How does a binder grip a surface made largely of loops, where aromatic rings, prolines and aliphatic side chains lie among charged groups and backbone atoms? It has to cover the nonpolar parts while leaving the polar ones a partner or access to water. Here that surface belongs to a DUF3223 domain-containing protein from Corynebacterium, and the binder is a nanobody of 120 residues.

The target sequence, possibly one domain of the protein: MTYHVGGIDFPTKKAATEHARSVLYRWPPKLPIHGPDAVFIRDLLTHHPFAEDKIGGGVHTVFIDFGDYGHRHFNVRRVDGTVDNFSIKQCVGALIESEGVA

The starting nanobody: EVQLVESGGGLVQAGGSLRLSCAASGFTVSRGYMYWYRQAPGKEREWVAAIDLDGNTYYADSVKGRFTISRDNSKNTVYLQMNSLKPEDTAVYYCNVGFEDIDVPGGYYWGQGTQVTVSS

In silico complex, binder last:
Amino acid sequence: MTYHVGGIDFPTKKAATEHARSVLYRWPPKLPIHGPDAVFIRDLLTHHPFAEDKIGGGVHTVFIDFGDYGHRHFNVRRVDGTVDNFSIKQCVGALIESEGVA
Amino acid sequence: EVQLVESGGGLVQAGGSLRLSCAASGFTVSRGYMYWYRQAPGKEREWVAAIDLDGNTYYADSVKGRFTISRDNSKNTVYLQMNSLKPEDTAVYYCNVGFEDIDVPGGYYWGQGTQVTVSS
Repeated sequence: MTYHVGGIDFPTKKAATEHARSVLYRWPPKLPIHGPDAVFIRDLLTHHPFAEDKIGGGVHTVFIDFGDYGHRHFNVRRVDGTVDNFSIKQCVGALIESEGVA
Repeated sequence: EVQLVESGGGLVQAGGSLRLSCAASGFTVSRGYMYWYRQAPGKEREWVAAIDLDGNTYYADSVKGRFTISRDNSKNTVYLQMNSLKPEDTAVYYCNVGFEDIDVPGGYYWGQGTQVTVSS
């Protein structure tokens, strides 16, 4: 019935995408995202089709940086100091409806 | 206990200046990422300025060249100098701290805010 990410229930994937985009513009680039937004983005990352590769040995921080042509992208900084970006579209596209999993 | 107390808000004419203060307790301001946000009536809270652990400063496009964030470690206080104020700067201004040890929810704290009103 809904999509559950980071303690938030979304009625549609579009709603989850809109929330992720609001976070993308709510935080300064290059600095760690904190608080409930960090919880949301960290959990969203776990849904990425290649989440294990993106996370590596563990997530240290999530942050925003600029990609090609100045577009904002989410990034993960791993515990070993390496970074990678990840797509809202790929994460949200992989979401599965919540069916009473607690 | 982490606490942030904003002060320095008030009513000012367009073109004027104000300096906001964020007095911190329970932590040393140089150990946290310090932010200023603002929220106008009926709008979402938006980021304004930030200062990182190394003292680098960051600004939203809407305030670049007009606002300056600074940190005084001896007073454990962060400031926002606001110059050339416009009516659209009217908002409640909030100080915020985030820590790199981000086991949510314990790494993130807000002040109560201070009102800034810019009259035309």

Numbering is sequential along each chain and follows no antibody scheme. All structures and outcomes here are computed, and none is measured in an experiment. Each design is made from and compared with the best so far, called the working design.

What happens with p.Asn96Leu, at a binder CDR3 position that has no steady hold on the target? Predicted affinity rises sharply, and this becomes the working design. Leucine packs against target Trp27, probably giving the indole ring a better nonpolar partner than an amide does. Elsewhere, binder Tyr35 gains contact with target Leu31 but loses its hydrogen bond to the backbone of target Pro32.

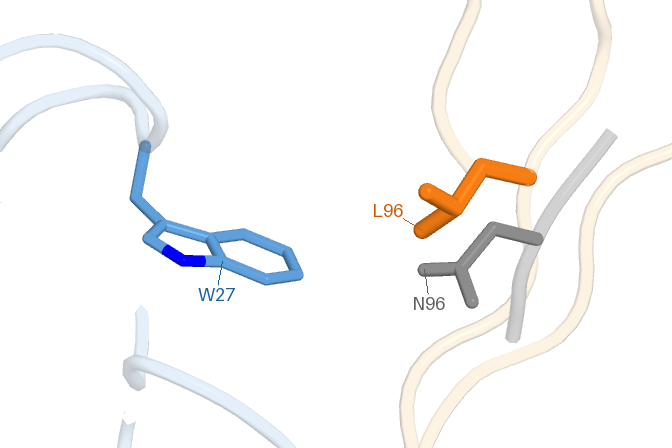
The change p.Asn96Leu beside target Trp27, with the old side chain gray, the new one orange and the target blue. Throughout, dashed lines are the polar contacts of just the one model drawn; the text goes by what most predictions agree on, which may be fewer bonds.

How does p.Ala50Thr + p.Tyr58Phe + p.Phe99Tyr fare? In the binder's CDR2, Ala50 grazes target Leu31 and Tyr58 rests on it, while the backbone of CDR3 Phe99 hydrogen-bonds to target His34. The calculation strongly disfavors the combination. No reliable pose emerges, so contacts cannot show which change is responsible.

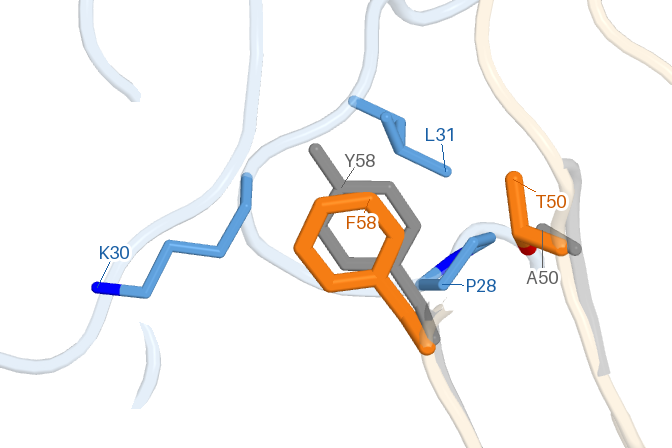
The changes p.Tyr58Phe + p.Ala50Thr, laid onto the earlier pose near target Pro28, Lys30 and Leu31.

What about p.Tyr35Lys + p.Tyr58Phe? Binder Tyr35, in CDR1, lies against target Pro28, Leu31 and His34 and hydrogen-bonds to that histidine; binder Tyr58 also meets the leucine. This design is predicted to bind far more weakly, and its placement is uncertain. Lysine may be a poor substitute for a ring that both packs and hydrogen-bonds, though neither change is tested alone.

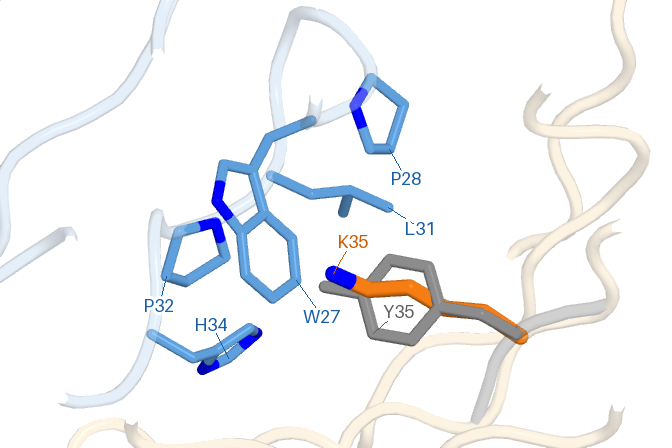
The change p.Tyr35Lys, laid onto the earlier pose among target Pro28, Leu31 and His34.

Where does p.Tyr33Lys + p.Ala50Pro + p.Leu96Thr lead? Binder Tyr33, in CDR1, covers target Leu31, Pro32 and His34, binder Ala50 brushes target Leu31, and binder Leu96 meets target Trp27. Predicted affinity falls steeply. No dependable pose remains, perhaps because two packing side chains are lost, or because proline distorts the binder's backbone.

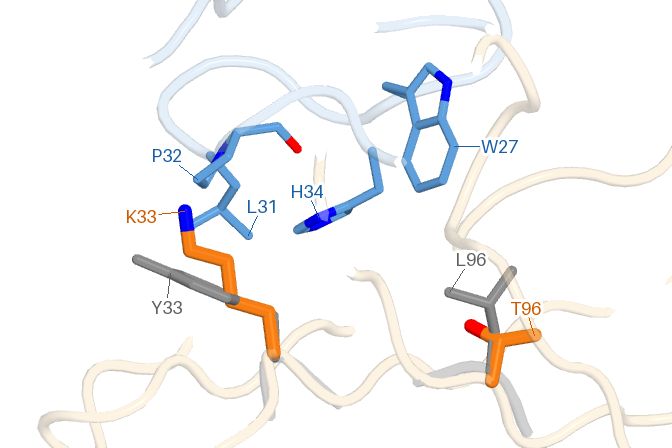
The changes p.Tyr33Lys + p.Leu96Thr, laid onto the earlier pose with target Trp27, Leu31, Pro32 and His34.

What does a larger ring, p.Tyr33Trp, do where tyrosine touches target Leu31, Pro32 and His34? It is predicted to destabilize the complex. Tryptophan keeps target Pro32 and His34, but both it and binder Tyr35 lose target Leu31. The fit here seems to depend on shape as well as aromatic character.

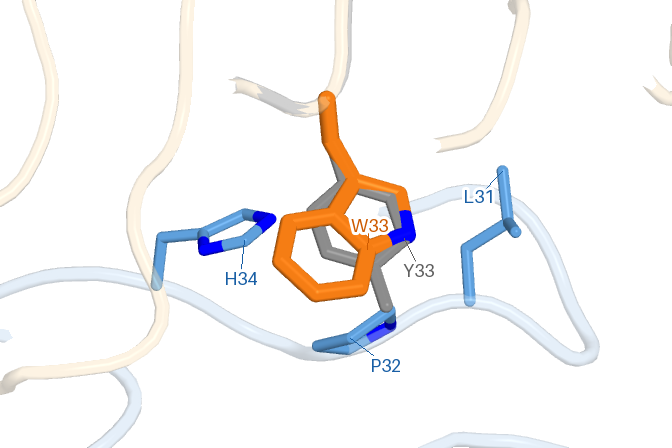
The change p.Tyr33Trp with target Leu31, Pro32 and His34.

And p.Tyr33Arg + p.Leu96Met, which replaces that same tyrosine along with the leucine on target Trp27? Predicted affinity is much lower, and the nanobody cannot be placed with confidence. Both new side chains are flexible and one is charged, which may suit these packing sites poorly, but their effects cannot be separated.

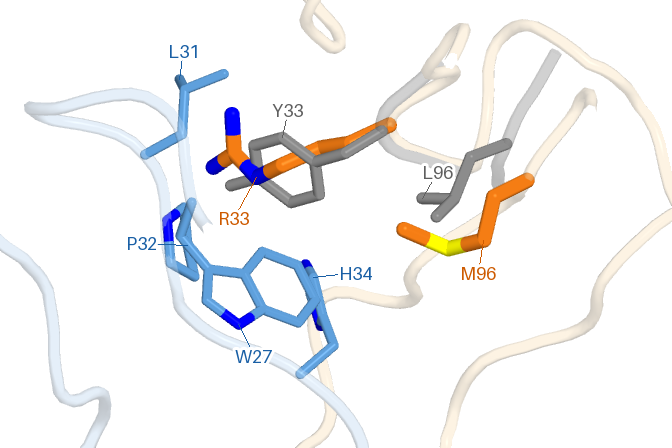
The changes p.Tyr33Arg + p.Leu96Met with target Trp27, Leu31, Pro32 and His34.

What comes of p.Gly106Tyr, where the binder's CDR3 glycine only skims target Gly35 and Pro36? Predicted affinity is essentially unchanged, and the working design stays as it is. The tyrosine finds no lasting partner, which suggests that its bulk adds little to the interface.

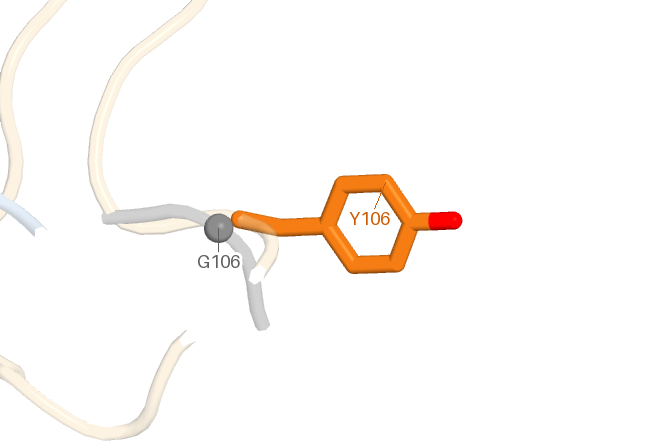
The change p.Gly106Tyr, with no target residue near enough to draw.

How does CDR3 respond to p.Phe99Leu + p.Ile102Pro? Binder Phe99 hydrogen-bonds through its backbone to target His34, and binder Ile102 just reaches target Arg42. The pair is favored by the calculation and is carried forward. Leucine only grazes the histidine and proline has no steady contact, but binder Tyr35 regains target Trp27 and its hydrogen bond to the target Pro32 backbone. The benefit may be indirect, through loop shape, and cannot be assigned to either change.

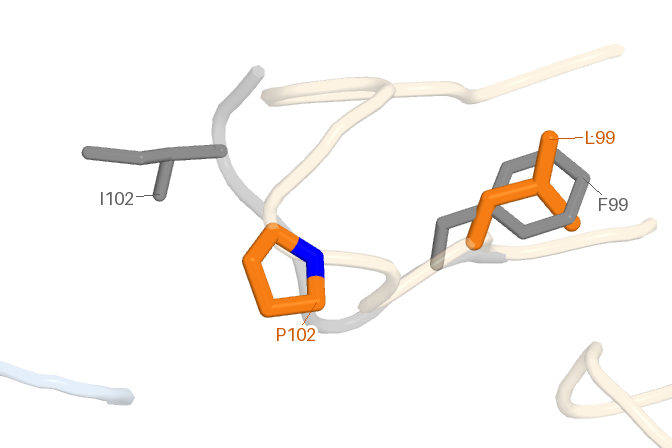
The changes p.Phe99Leu + p.Ile102Pro, with the old binder laid onto the new pose and no target residue near enough to draw.

What follows from p.Leu53Ile + p.Leu96Asn? Binder Leu53, in CDR2, has no regular target partner, whereas binder Leu96 rests on target Trp27. The complex is predicted to be greatly destabilized. Neither new residue holds a contact. Losing the packing on the tryptophan is the likely cause, since leucine and asparagine have already been compared alone at binder position 96.

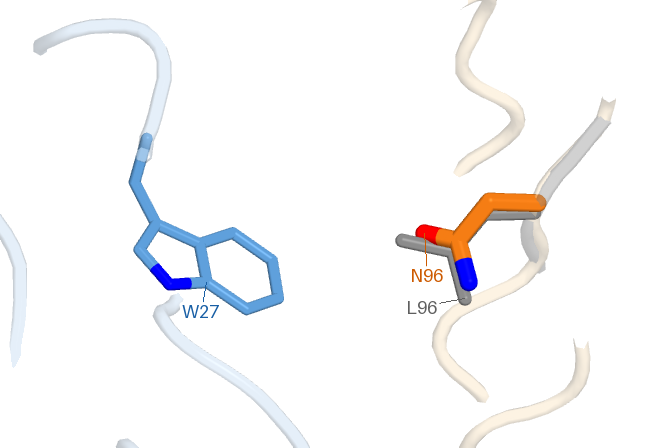
The change p.Leu96Asn beside target Trp27.

What is the effect of p.Pro105Leu, at a CDR3 proline with no persistent target contact? The design is predicted to bind more tightly and becomes the working design. Leucine lies against target Gly35, Pro36 and Val39, and binder Val104 now meets target Arg42. The longer nonpolar side chain appears to extend the interface along the start of a target helix.

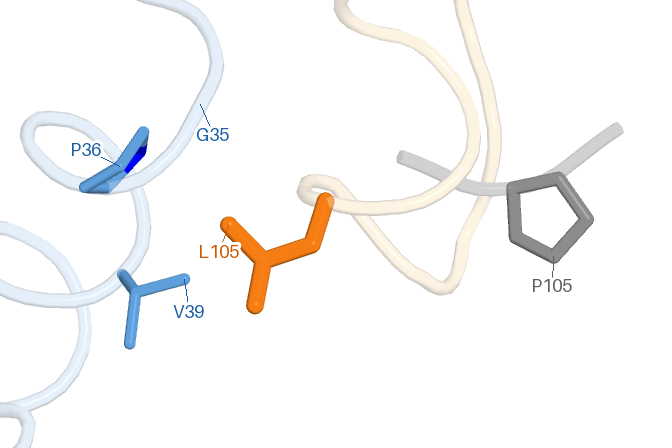
The change p.Pro105Leu by target Gly35, Pro36 and Val39, with the old binder laid onto the new pose.

How does p.Tyr35Trp + p.Leu105Val compare? Binder Leu105 has the contacts just described, while binder Tyr35 touches target Trp27, Pro28, Leu31 and His34 and hydrogen-bonds to His34 and the Pro32 backbone. Predicted affinity drops a long way, and no trustworthy pose is found. Tryptophan is bulkier and lacks the hydroxyl, and valine has less reach, so either could contribute.

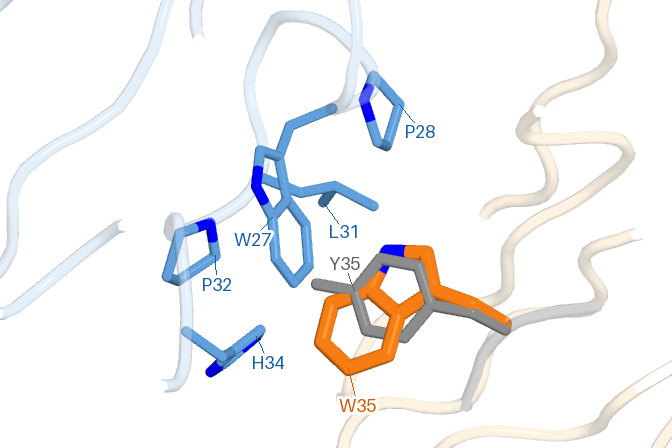
The change p.Tyr35Trp, laid onto the earlier pose among target Trp27, Pro28, Pro32 and His34.

What does an acid, p.Val104Asp, do where the binder's CDR3 valine packs against target Ala38, Val39 and Arg42? Predicted affinity falls. Aspartate keeps no steady contact, even with the oppositely charged arginine. This position probably needs nonpolar surface more than it needs a complementary charge.

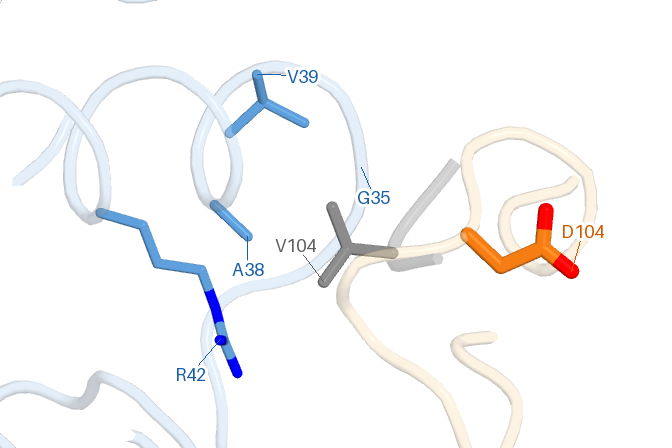
The change p.Val104Asp with target Gly35, Ala38, Val39 and Arg42.

What results from p.Tyr35Asn + p.Gly98Ser + p.Tyr108Glu? Binder Tyr35 packs and hydrogen-bonds as before; in CDR3, Gly98 brushes target His34, and Tyr108 covers target Trp27, His34, Gly35 and Pro36. The design is heavily disfavored by the calculation and has no convincing pose. Exchanging two rings for smaller polar groups plausibly removes much of the packing, though no single change can be blamed.

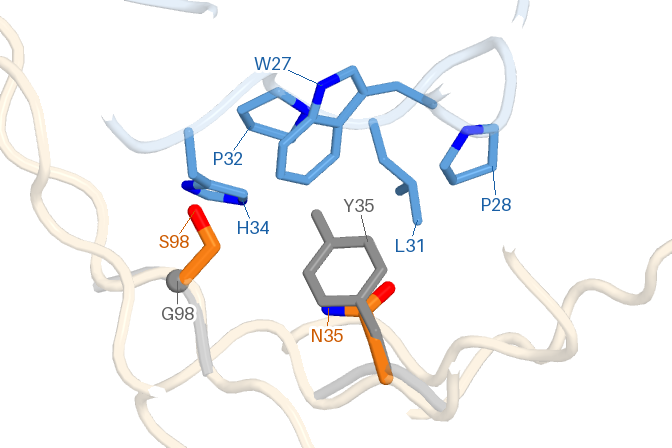
The changes p.Tyr35Asn + p.Gly98Ser, laid onto the earlier pose near target Trp27, Pro32 and His34.

What if p.Tyr108Arg alone replaces the ring on target Trp27, His34, Gly35 and Pro36? Binding is predicted to be weaker. Arginine touches the same residues, so the contacts do not explain the result. A rigid, neutral ring may simply suit this patch better than a flexible cation.

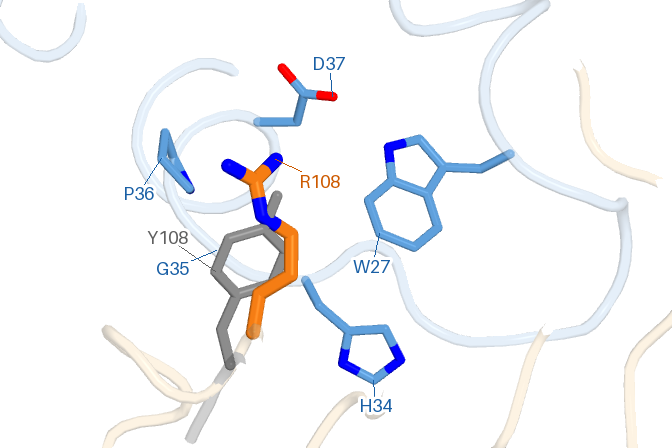
The change p.Tyr108Arg with target Trp27, His34, Gly35 and Pro36.

Where does p.Glu100Asp + p.Val104Pro + p.Gly106Tyr take CDR3? Binder Glu100 hydrogen-bonds to target His60, binder Val104 rests on target Ala38, Val39 and Arg42, and binder Gly106 has no steady partner. Together the changes are predicted to stabilize the complex, and all are kept. Aspartate retains the hydrogen bond, while proline preserves valine's packing and adds a hydrogen bond between its backbone and that of target Gly35. Binder Pro102 now packs against target His60 and hydrogen-bonds through its backbone to target Arg42, although binder Tyr108 loses target Trp27. The new tyrosine again holds no contact. A better-seated loop is a reasonable explanation, but the credit belongs to the set.

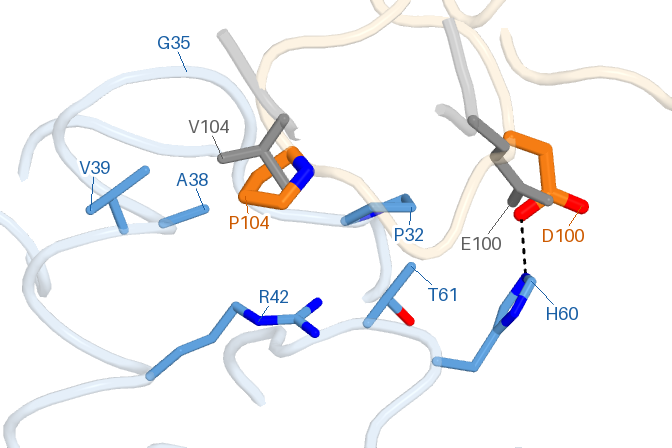
The changes p.Glu100Asp + p.Val104Pro with target Gly35, Ala38, Val39, Arg42 and His60.

What happens when p.Pro102Arg replaces the proline that engages target Arg42 and His60? Predicted affinity is far lower. The new arginine hydrogen-bonds to target His60, but the bond to target Arg42 disappears, and binder Pro104 loses its hold on target Gly35, Ala38 and Val39. Proline probably supports a loop shape that its neighbors depend on, and a positive charge near target Arg42 may add repulsion.

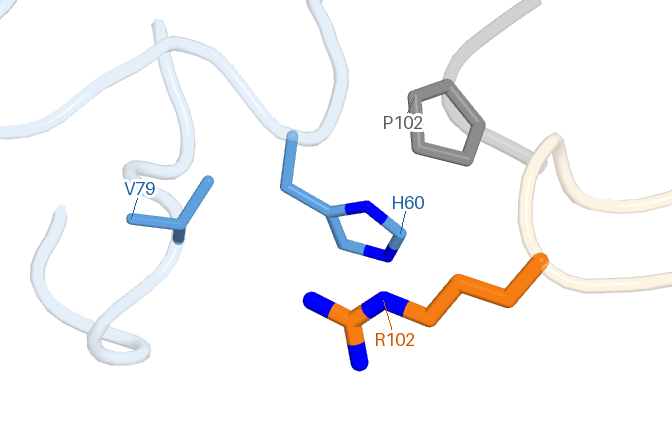
The change p.Pro102Arg by target His60 and Val79, with the old binder laid onto the new pose.

How does p.Tyr35Glu + p.Leu99Ile + p.Pro102Met turn out? Binder Tyr35 engages target Trp27, Pro28, Pro32 and His34, binder Leu99 skims that histidine, and binder Pro102 meets target Arg42 and His60. The design is predicted to bind much more weakly, with no reliable arrangement of the two proteins. Loss of the ring or of the proline's constraint could be responsible.

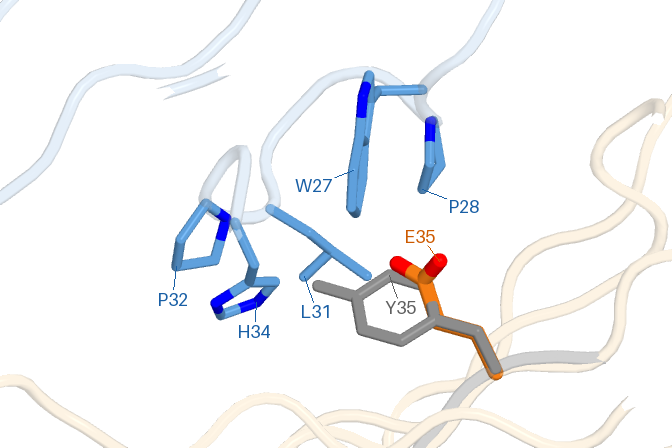
The change p.Tyr35Glu, laid onto the earlier pose among target Trp27, Pro28, Pro32 and His34.

The best design overall carries p.Asn96Leu + p.Phe99Leu + p.Glu100Asp + p.Ile102Pro + p.Val104Pro + p.Pro105Leu + p.Gly106Tyr, all in CDR3. Its predicted affinity is far higher than that of the starting nanobody, and its interface is modelled with confidence.

Its sequence: EVQLVESGGGLVQAGGSLRLSCAASGFTVSRGYMYWYRQAPGKEREWVAAIDLDGNTYYADSVKGRFTISRDNSKNTVYLQMNSLKPEDTAVYYCLVGLDDPDPLYGYYWGQGTQVTVSS

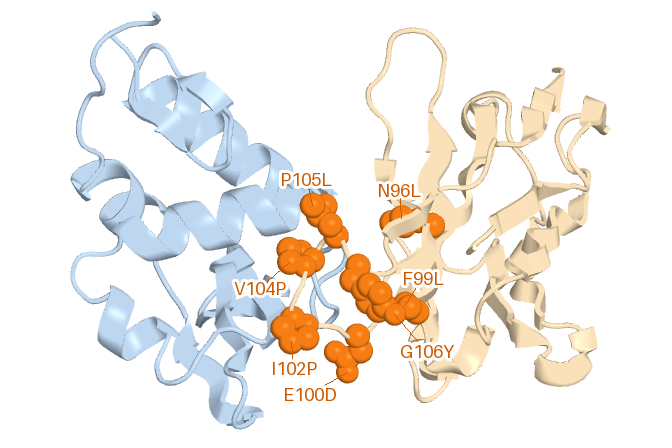
The whole final complex, with the target pale blue, the binder pale orange and side chains that differ from the start as orange spheres.

Against this target, the predictions favor a binder that covers the loop from Trp27 to Gly35 with aromatic and aliphatic side chains. On the binder, that means tyrosine at 33 and 108 for packing, tyrosine at 35 for packing and hydrogen bonds, and leucine at 96 against target Trp27. Binder Tyr37, Trp47 and Tyr58 complete this face, meeting the target's Arg26 backbone, Pro28 and Leu31 respectively, though none is tested alone.

Beside that loop, the predictions favor nonpolar CDR3 residues against the target helix, with leucine at binder position 105 and proline or valine at 104. Binder Pro102 and an acid at 100 reach target His60. They argue against placing a charge at binder positions 102, 104 or 108, enlarging the ring at 33, or restoring asparagine at 96. Every design that replaces binder Tyr35 is also strongly disfavored, always alongside other changes, so keeping that tyrosine is the better-supported choice.